The target is the bacterial UPF0235 protein A2341_25755.

Target sequence: MPAWLHPQGDVLLADVLVSTRASRTRIMGVHDGRLKVQVAAPPVDGQANKALIRFLAETLDVPRAQLEIVGGHANRRKTVRLISVTIQKVLLRLSPHRP

Starting nanobody, numbered sequentially like the target: QVQLQESGGGLVQAGGSLRLSCVASGRLSSDTVNVWFRQAPGKERKFVAAIIRTMIYYAESVKGRFTISRDNAKNTVHLQMNSLKPEDTAVYYCHSLDDKTNEEYWGKGTQVTVSS

Predicted structure:
Amino acid sequence: MPAWLHPQGDVLLADVLVSTRASRTRIMGVHDGRLKVQVAAPPVDGQANKALIRFLAETLDVPRAQLEIVGGHANRRKTVRLISVTIQKVLLRLSPHRP
Amino acid sequence: QVQLQESGGGLVQAGGSLRLSCVASGRLSSDTVNVWFRQAPGKERKFVAAIIRTMIYYAESVKGRFTISRDNAKNTVHLQMNSLKPEDTAVYYCHSLDDKTNEEYWGKGTQVTVSS
Repeated sequence: MPAWLHPQGDVLLADVLVSTRASRTRIMGVHDGRLKVQVAAPPVDGQANKALIRFLAETLDVPRAQLEIVGGHANRRKTVRLISVTIQKVLLRLSPHRP
Repeated sequence: QVQLQESGGGLVQAGGSLRLSCVASGRLSSDTVNVWFRQAPGKERKFVAAIIRTMIYYAESVKGRFTISRDNAKNTVHLQMNSLKPEDTAVYYCHSLDDKTNEEYWGKGTQVTVSS
């Protein structure tokens, strides 16, 4: 199991580190045990959170309703709950590529 | 249509070793996710190990004892299981997710029994 991915009953929790003011949104790798995601959004709480959820949902090919920030709403270090998403899909779609 | 076939299960005493193999019939893409799951009687199927491209992940309970590997030339995924414990007793399932087709494939499972 990646350090940033935790099963909790029927759901998965993803520990994420968000960086803002990027030209595009993408996964940057693993940083301090968290999945680092840069977002193309200003460092305004609601906008960065919306950009993160939109990106993760599109990347996993699931409705946004299956994703929820459950910790760190105003913090770069966030925890996202993934509902009805398999471990295999998370590993396939969210794991960083090697250079 | 891809089919997965596990082999290498059996009965072994605690502290022993087994090597599981999973052979795919048919072509899988280079970005295939290969996963081993296990299911003990009366329990939910649980994640054991995964290999994706060059990245490898283990369940905490098997880390340091189990090693997953992939032989792309033979379309085969292996699970080397060392220092086996009675708690490792389960049916072991091979699973593949093909990134290009988004298709999932499951093997029929192979029984591993670890006696005290």

All structures and binding effects described here come from computation, and none has been measured.

What does D31M/H95D do to the starting nanobody?

It leaves predicted binding about the same, so the starting design remains the incumbent. In CDR1, D31 only grazes the target's L92, and methionine finds no lasting partner. In CDR3, H95 rests against the target's Q88; aspartate keeps that contact and adds a hydrogen bond, while the binder's E104 also bonds to Q88. These polar additions suit a glutamine, yet the pair of mutations brings no net gain.

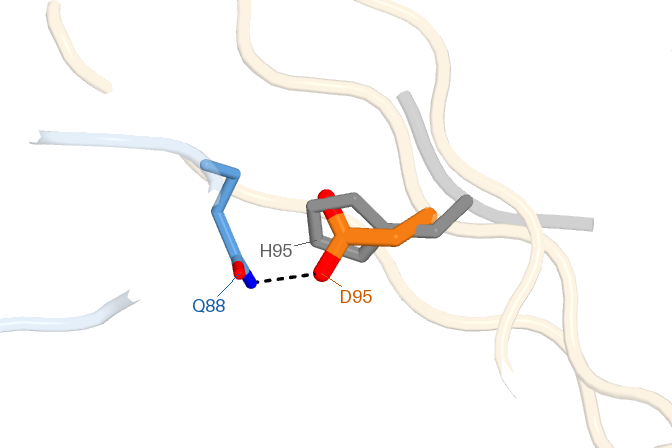
H95D beside the target's Q88, with the old side chain in gray, the new one in orange and target residues in blue. Here and below, any dashes link polar atoms that lie close in one sampled model; the description keeps to bonds found in a majority of the models.

How does D99T fare?

This candidate is expected to be a weaker binder. D99, in CDR3, lies against the target's L92 and forms a salt bridge with its R93. With threonine there, the model cannot place the nanobody reliably, plausibly because a neutral hydroxyl is a poor substitute for a negative charge beside arginine.

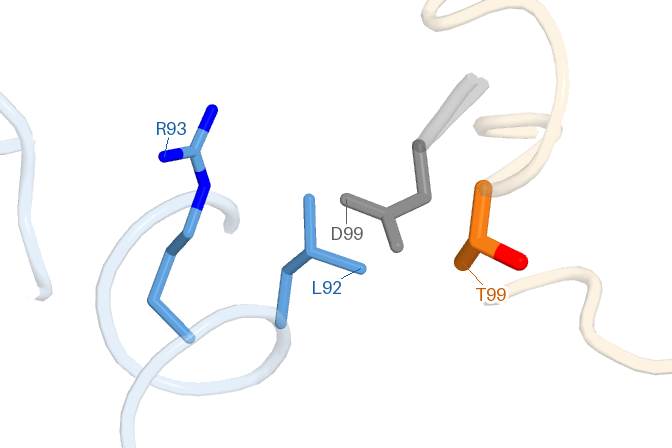
D99T with the target's L92 and R93.

What about Y58R/D99N?

The pair is predicted to impair binding, and the arrangement of the complex becomes uncertain. Y58, in CDR2, makes a backbone-to-backbone hydrogen bond with the target's M1, which arginine could in principle keep. Asparagine resembles D99 in shape but lacks its charge. Losing the salt bridge to the target's R93 is a likely cause, though Y58R may contribute.

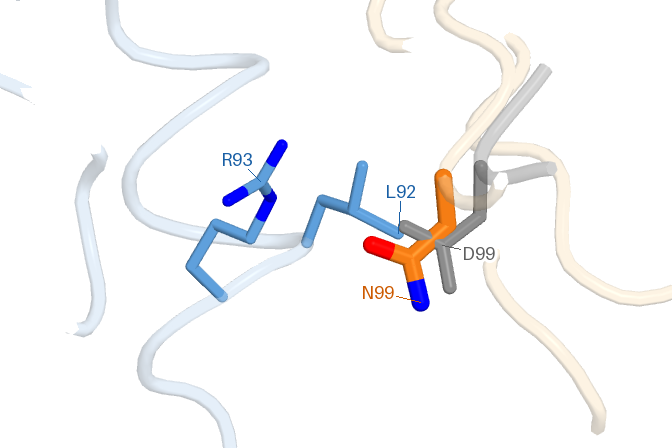
D99N with the target's L92 and R93.

What happens with A50L/Y58F/H95L?

The candidate comes out behind in the prediction. In the incumbent, A50 of CDR2 brushes the target's L91, Y58 bonds to the backbone of its M1, and H95 meets its Q88. All the replacements are more hydrophobic, and together they leave no dependable binding mode. Leucine might crowd position 50 or suit the polar Q88 poorly, but the effects cannot be separated.

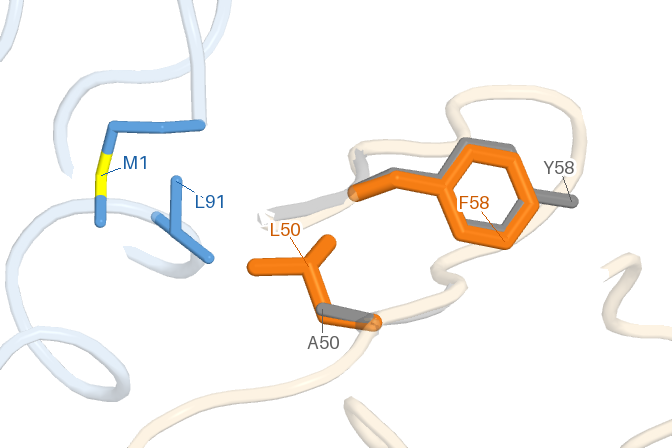
A50L and Y58F, overlaid on the earlier design's pose, with the target's M1 and L91.

Does D99M change the prediction?

Yes, it is predicted to weaken binding, with no clear placement on the target. Methionine could offer a nonpolar surface to the target's L92, but it cannot replace the salt bridge to R93. Threonine, asparagine and methionine all lack aspartate's charge, which suggests that charge is what this position supplies.

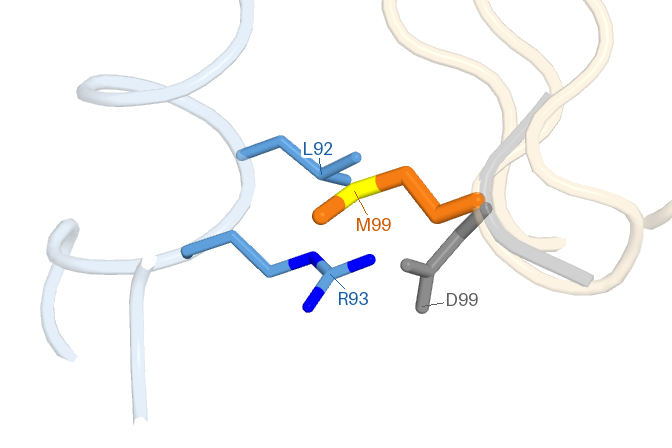
D99M, overlaid on the earlier design's pose, with the target's L92 and R93.

What is the effect of L97F?

Predicted binding is essentially unchanged, and the incumbent stays. The binder's L97, in CDR3, sits against the target's Q88 and L92, and phenylalanine touches the same residues. This stretch of helix seems to accept the ring without rewarding its extra bulk.

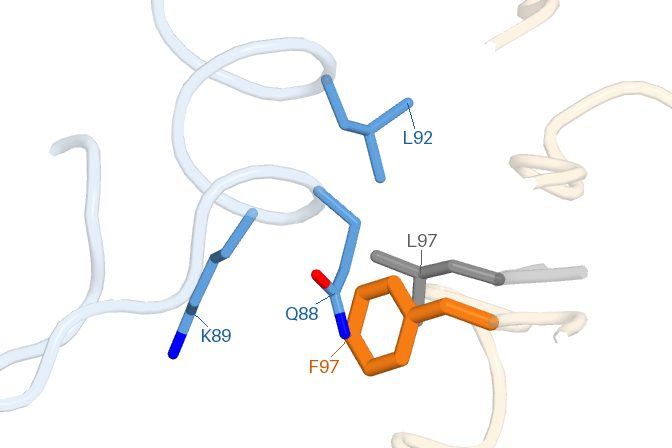
L97F with the target's Q88, K89 and L92.

How does T32S/V33I compare?

It comes out far ahead in the prediction and becomes the incumbent. Both mutations are in CDR1, where neither threonine nor serine at position 32 holds a steady contact. V33 reaches only the target's L92, whereas isoleucine, one carbon larger, spans Q88, L91 and L92. Elsewhere, the binder's framework residue F47 gains contact with L91, its L97 reaches K89, and its D99 adds a hydrogen bond to R93 involving the backbone. A snugger hydrophobic fit around the helix is the likely explanation, although V33I is not tested apart from T32S.

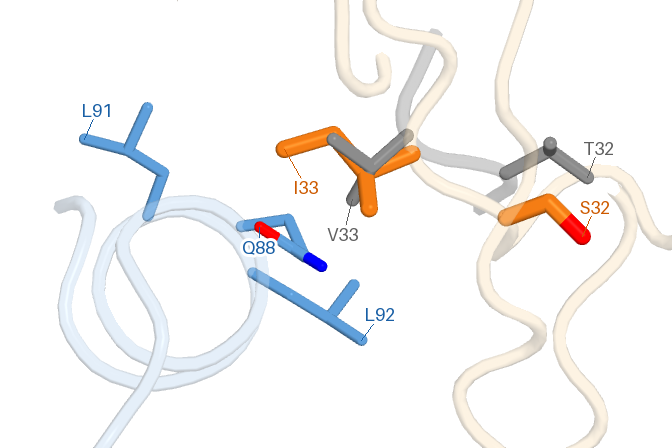
V33I and T32S with the target's Q88, L91 and L92.

Where does Y57T/A59T/D98N stand?

It is much less likely to bind, by the model, which settles on no trustworthy complex. Y57, in CDR2, lies against the target's P2, L91 and S95 and hydrogen-bonds to that serine. Threonine keeps a hydroxyl but has neither the ring nor the reach. The binder's A59 and D98 only skim the target's M1 and L92, respectively, so the tyrosine is the main suspect, though all three change together.

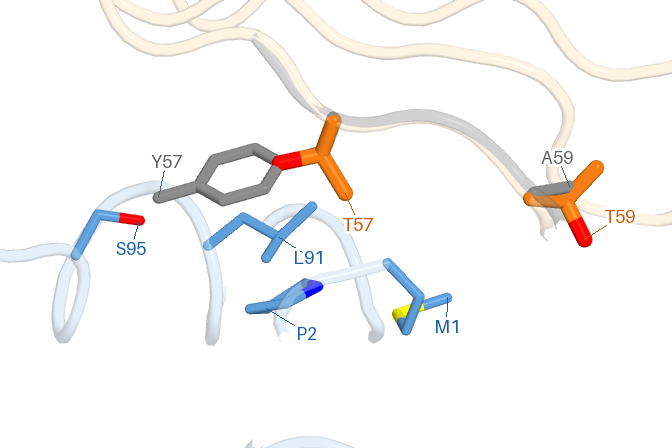
Y57T and A59T, overlaid on the earlier design's pose, with the target's M1, P2, L91 and S95.

And T54L/Y58S/D99N?

This combination is predicted to impair binding severely, and its contacts cannot be read with confidence. T54, in CDR2, has only a glancing contact with the target's R98, and Y58 holds the target's M1 through its backbone. D99N again removes the charge facing the target's R93. That fits the earlier results at position 99, without clearing the other mutations.

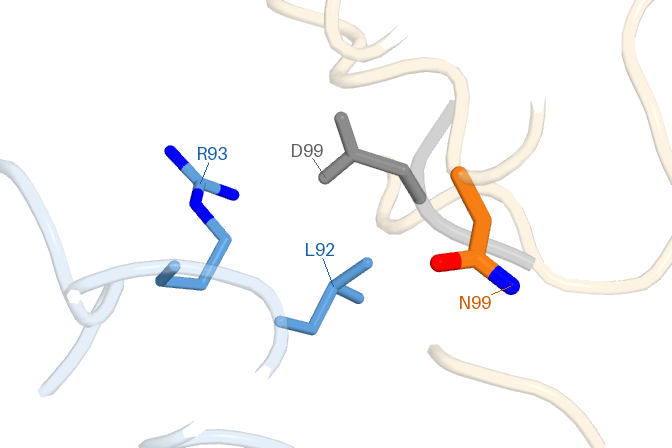
D99N with the target's L92 and R93.

What comes of I33Q/R53N/Y57Q?

The candidate is expected to be a far weaker binder, with no well-defined docking position. Polar glutamines replace I33 and Y57, which between them cover the target's L91 and L92. In CDR2, R53N also shortens a side chain that touches and hydrogen-bonds to the target's H97. Stripping nonpolar surface from opposite the leucines is probably costly, but each mutation's share is unknown.

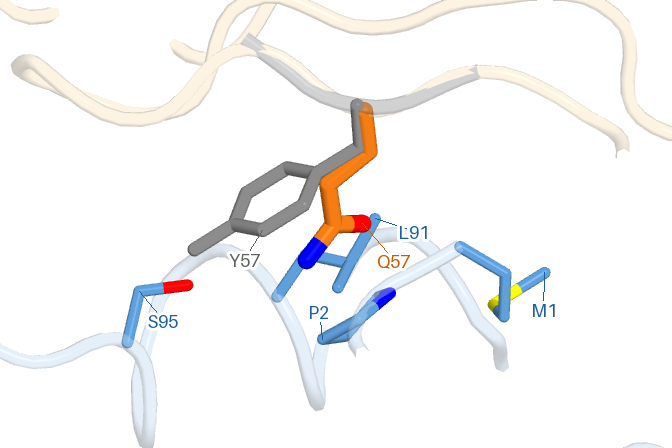
Y57Q, overlaid on the earlier design's pose, with the target's M1, P2, L91 and S95.

How does the model respond to L97I/N102V?

The pair falls far behind in the prediction and yields no reliable complex. The binder's L97 fits against the target's Q88, K89 and L92, and isoleucine, branching closer to the backbone, may fit differently. N102, also in CDR3, hydrogen-bonds to the target's R93, which a valine side chain cannot do. Either change could account for the loss.

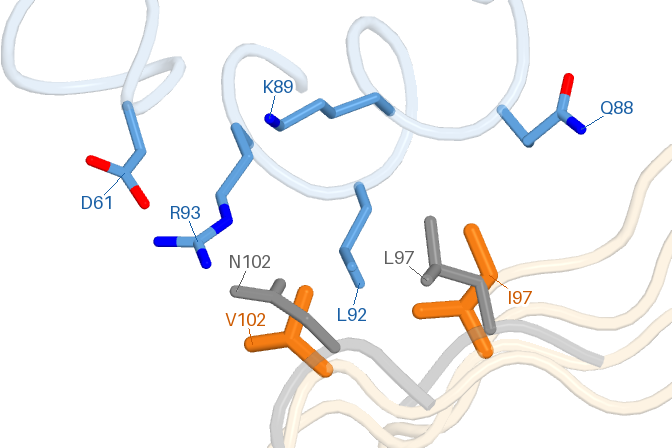
L97I and N102V with the target's D61, Q88, K89, L92 and R93.

What does I33Y/M55F/L97F do?

It is predicted to weaken binding sharply, leaving the nanobody's position in doubt. Aromatic rings replace I33 and L97, both facing the target's Q88 and L92, and M55 of CDR2, which touches the target's R98. L97F alone is neutral in the starting design, so the trouble may lie with the other rings, or with crowding when positions 33 and 97 both grow.

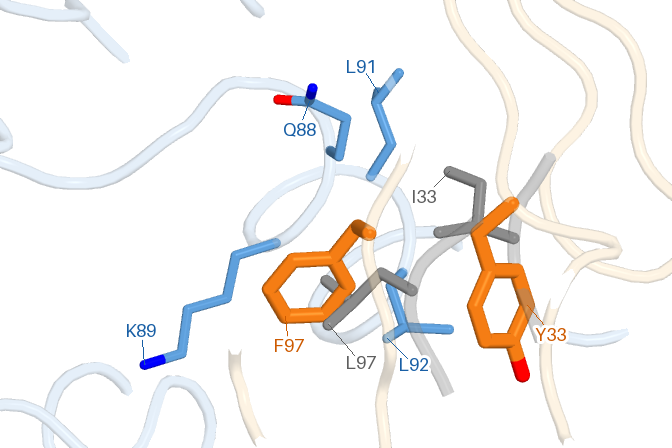
I33Y and L97F with the target's Q88, K89, L91 and L92.

What about M55L?

It is predicted to improve binding, and this candidate takes over as the incumbent. Methionine leans on the target's R98, while leucine makes only light contact with S95 and P96 in the same terminal loop. The contacts do not explain the gain, though a less flexible side chain may cost less to hold in place.

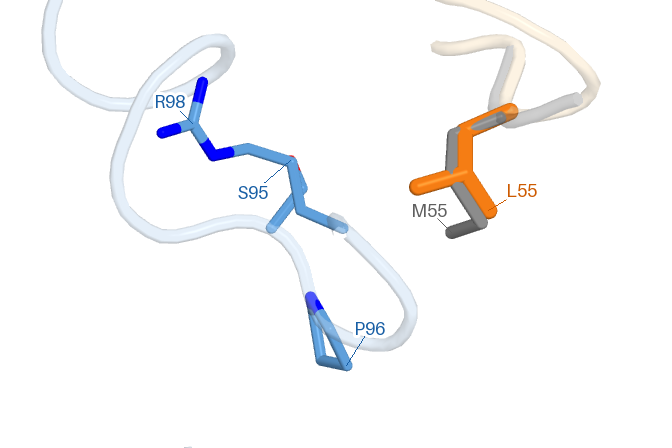
M55L with the target's S95, P96 and R98.

How does Y57M turn out?

The candidate is far less likely to bind, by the model, and has no convincing placement. In the incumbent, Y57 touches the target's M1, P2, L91 and S95, with a hydrogen bond to S95. Methionine is hydrophobic but has no ring or hydroxyl. This single mutation shows that the tyrosine matters to the prediction, presumably because it combines a broad face with a polar tip.

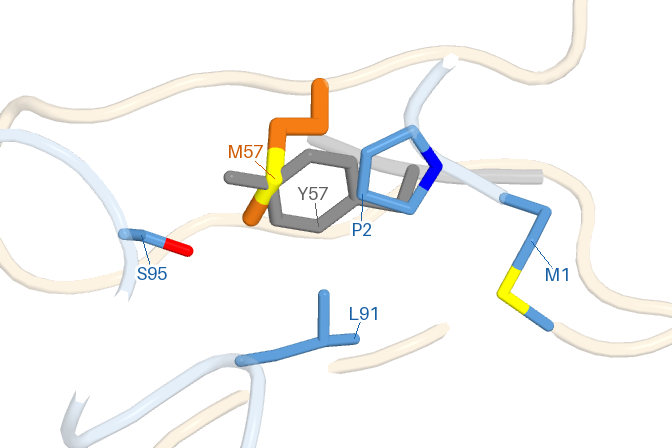
Y57M with the target's M1, P2, L91 and S95.

What is the outcome of L97W?

It is predicted to impair binding greatly. Tryptophan still meets the target's Q88, K89 and L92, as leucine does, but neighboring CDR3 interactions suffer. The binder's D99 loses the hydrogen bond to the target's R93 that involves the backbone, N102 loses its bond to R93, and E104 loses its bond to Q88. The double ring, larger than the phenylalanine tolerated earlier, probably pushes these residues out of position.

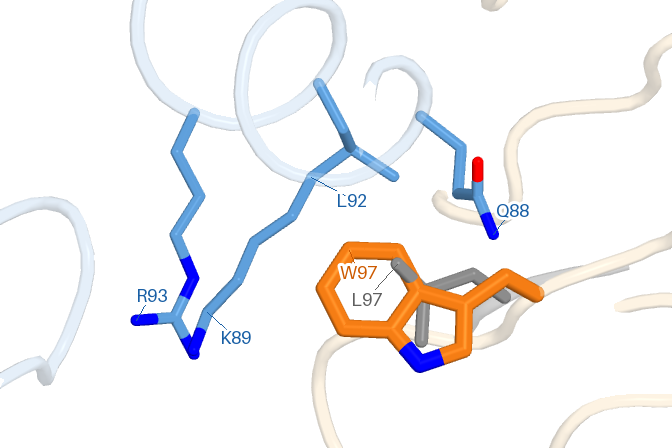
L97W with the target's Q88, K89, L92 and R93.

How does R53S/L55F/Y57D fare?

It comes out far behind in the prediction, and how it would sit on the target is unclear. In this incumbent, R53 has no stable partner and L55 just grazes the target's S95 and P96. Y57D exchanges the ring for a short, charged group beside the target's nonpolar M1, P2 and L91. That could be enough, given the result for Y57M, though the other mutations may add to it.

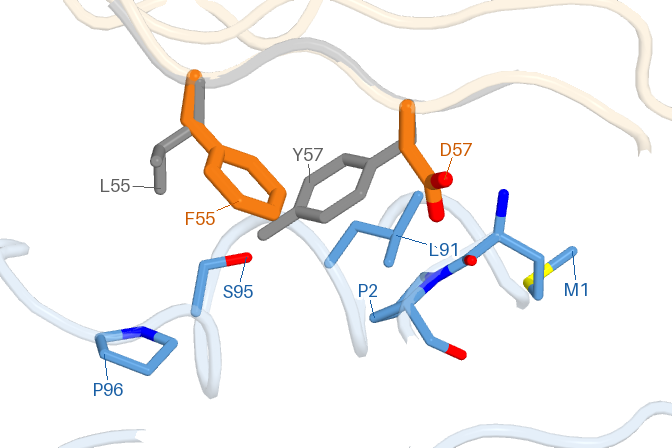
Y57D and L55F, overlaid on the earlier design's pose, with the target's M1, P2, L91, S95 and P96.

What happens with D31N/S32V/I52V?

The candidate is expected to be a stronger binder and becomes the incumbent. N31 brushes the target's L92 as aspartate does, V32 newly grazes it, and V52 in CDR2 keeps isoleucine's contact with it. Larger shifts occur nearby: the binder's R53 hydrogen-bonds to the backbone of the target's S95, and L55 settles against S95 and P96. D99 gives up its backbone-mediated bond to the target's R93. The smaller valine at 52 may let CDR2 sit closer to the target's tail, but no mutation can be credited individually.

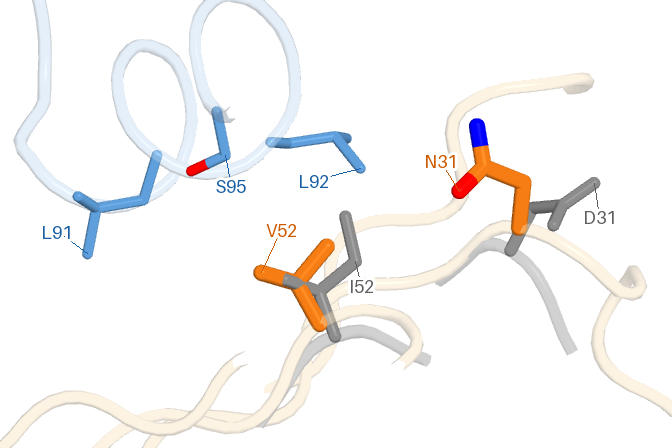
I52V and D31N with the target's L91, L92 and S95.

Which design is best overall?

It is the one carrying D31N/T32V/V33I/I52V/M55L relative to the start. It is expected to be a much stronger binder than the starting nanobody, and its interface is modelled with confidence.

Final sequence: QVQLQESGGGLVQAGGSLRLSCVASGRLSSNVINVWFRQAPGKERKFVAAIVRTLIYYAESVKGRFTISRDNAKNTVHLQMNSLKPEDTAVYYCHSLDDKTNEEYWGKGTQVTVSS

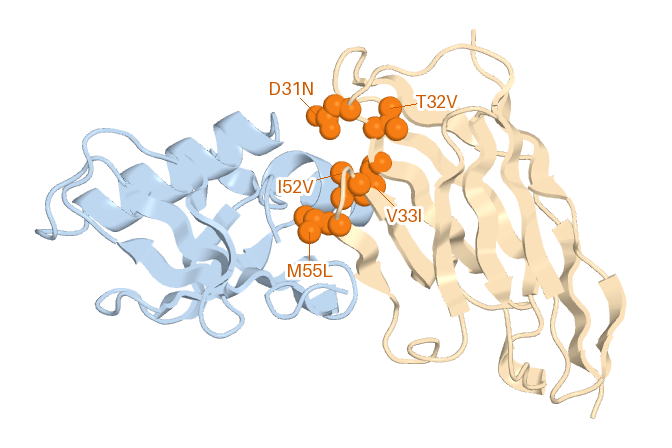
The whole final complex, with the target in pale blue, the binder in pale orange and side chains that differ from the start as orange spheres.

What does this target want from a binder?

The predictions favor closely fitted hydrophobic side chains along the target's helix from I87 to L92. The binder's I33 and L97 cover Q88 and L92, with I33 also reaching L91 and L97 reaching K89. V52 adds to the cover of L92, and F47 meets the target's M1, I87 and L91.

Around that core, they favor specific polar partners. The binder's D99 supplies a negative charge for the target's R93, while its H95 touches Q88 and its E104 hydrogen-bonds to it. Tyrosine at 57 spans the target's M1, P2 and L91 and bonds to S95, and the backbone of Y58 pairs with M1. Along the target's tail, leucine at 55 lies against S95, P96 and P99, while R53 bonds to the backbone of S95 and P96 and touches H97.

The clearest things to avoid, by the model, are removing the charge at 99, replacing the tyrosine at 57 and enlarging position 97 to tryptophan. Glutamine or tyrosine at 33 also looks unpromising, though each appears only alongside other mutations. The predicted gains come from modest changes in side-chain size and shape that leave the salt bridge and the tyrosine in place.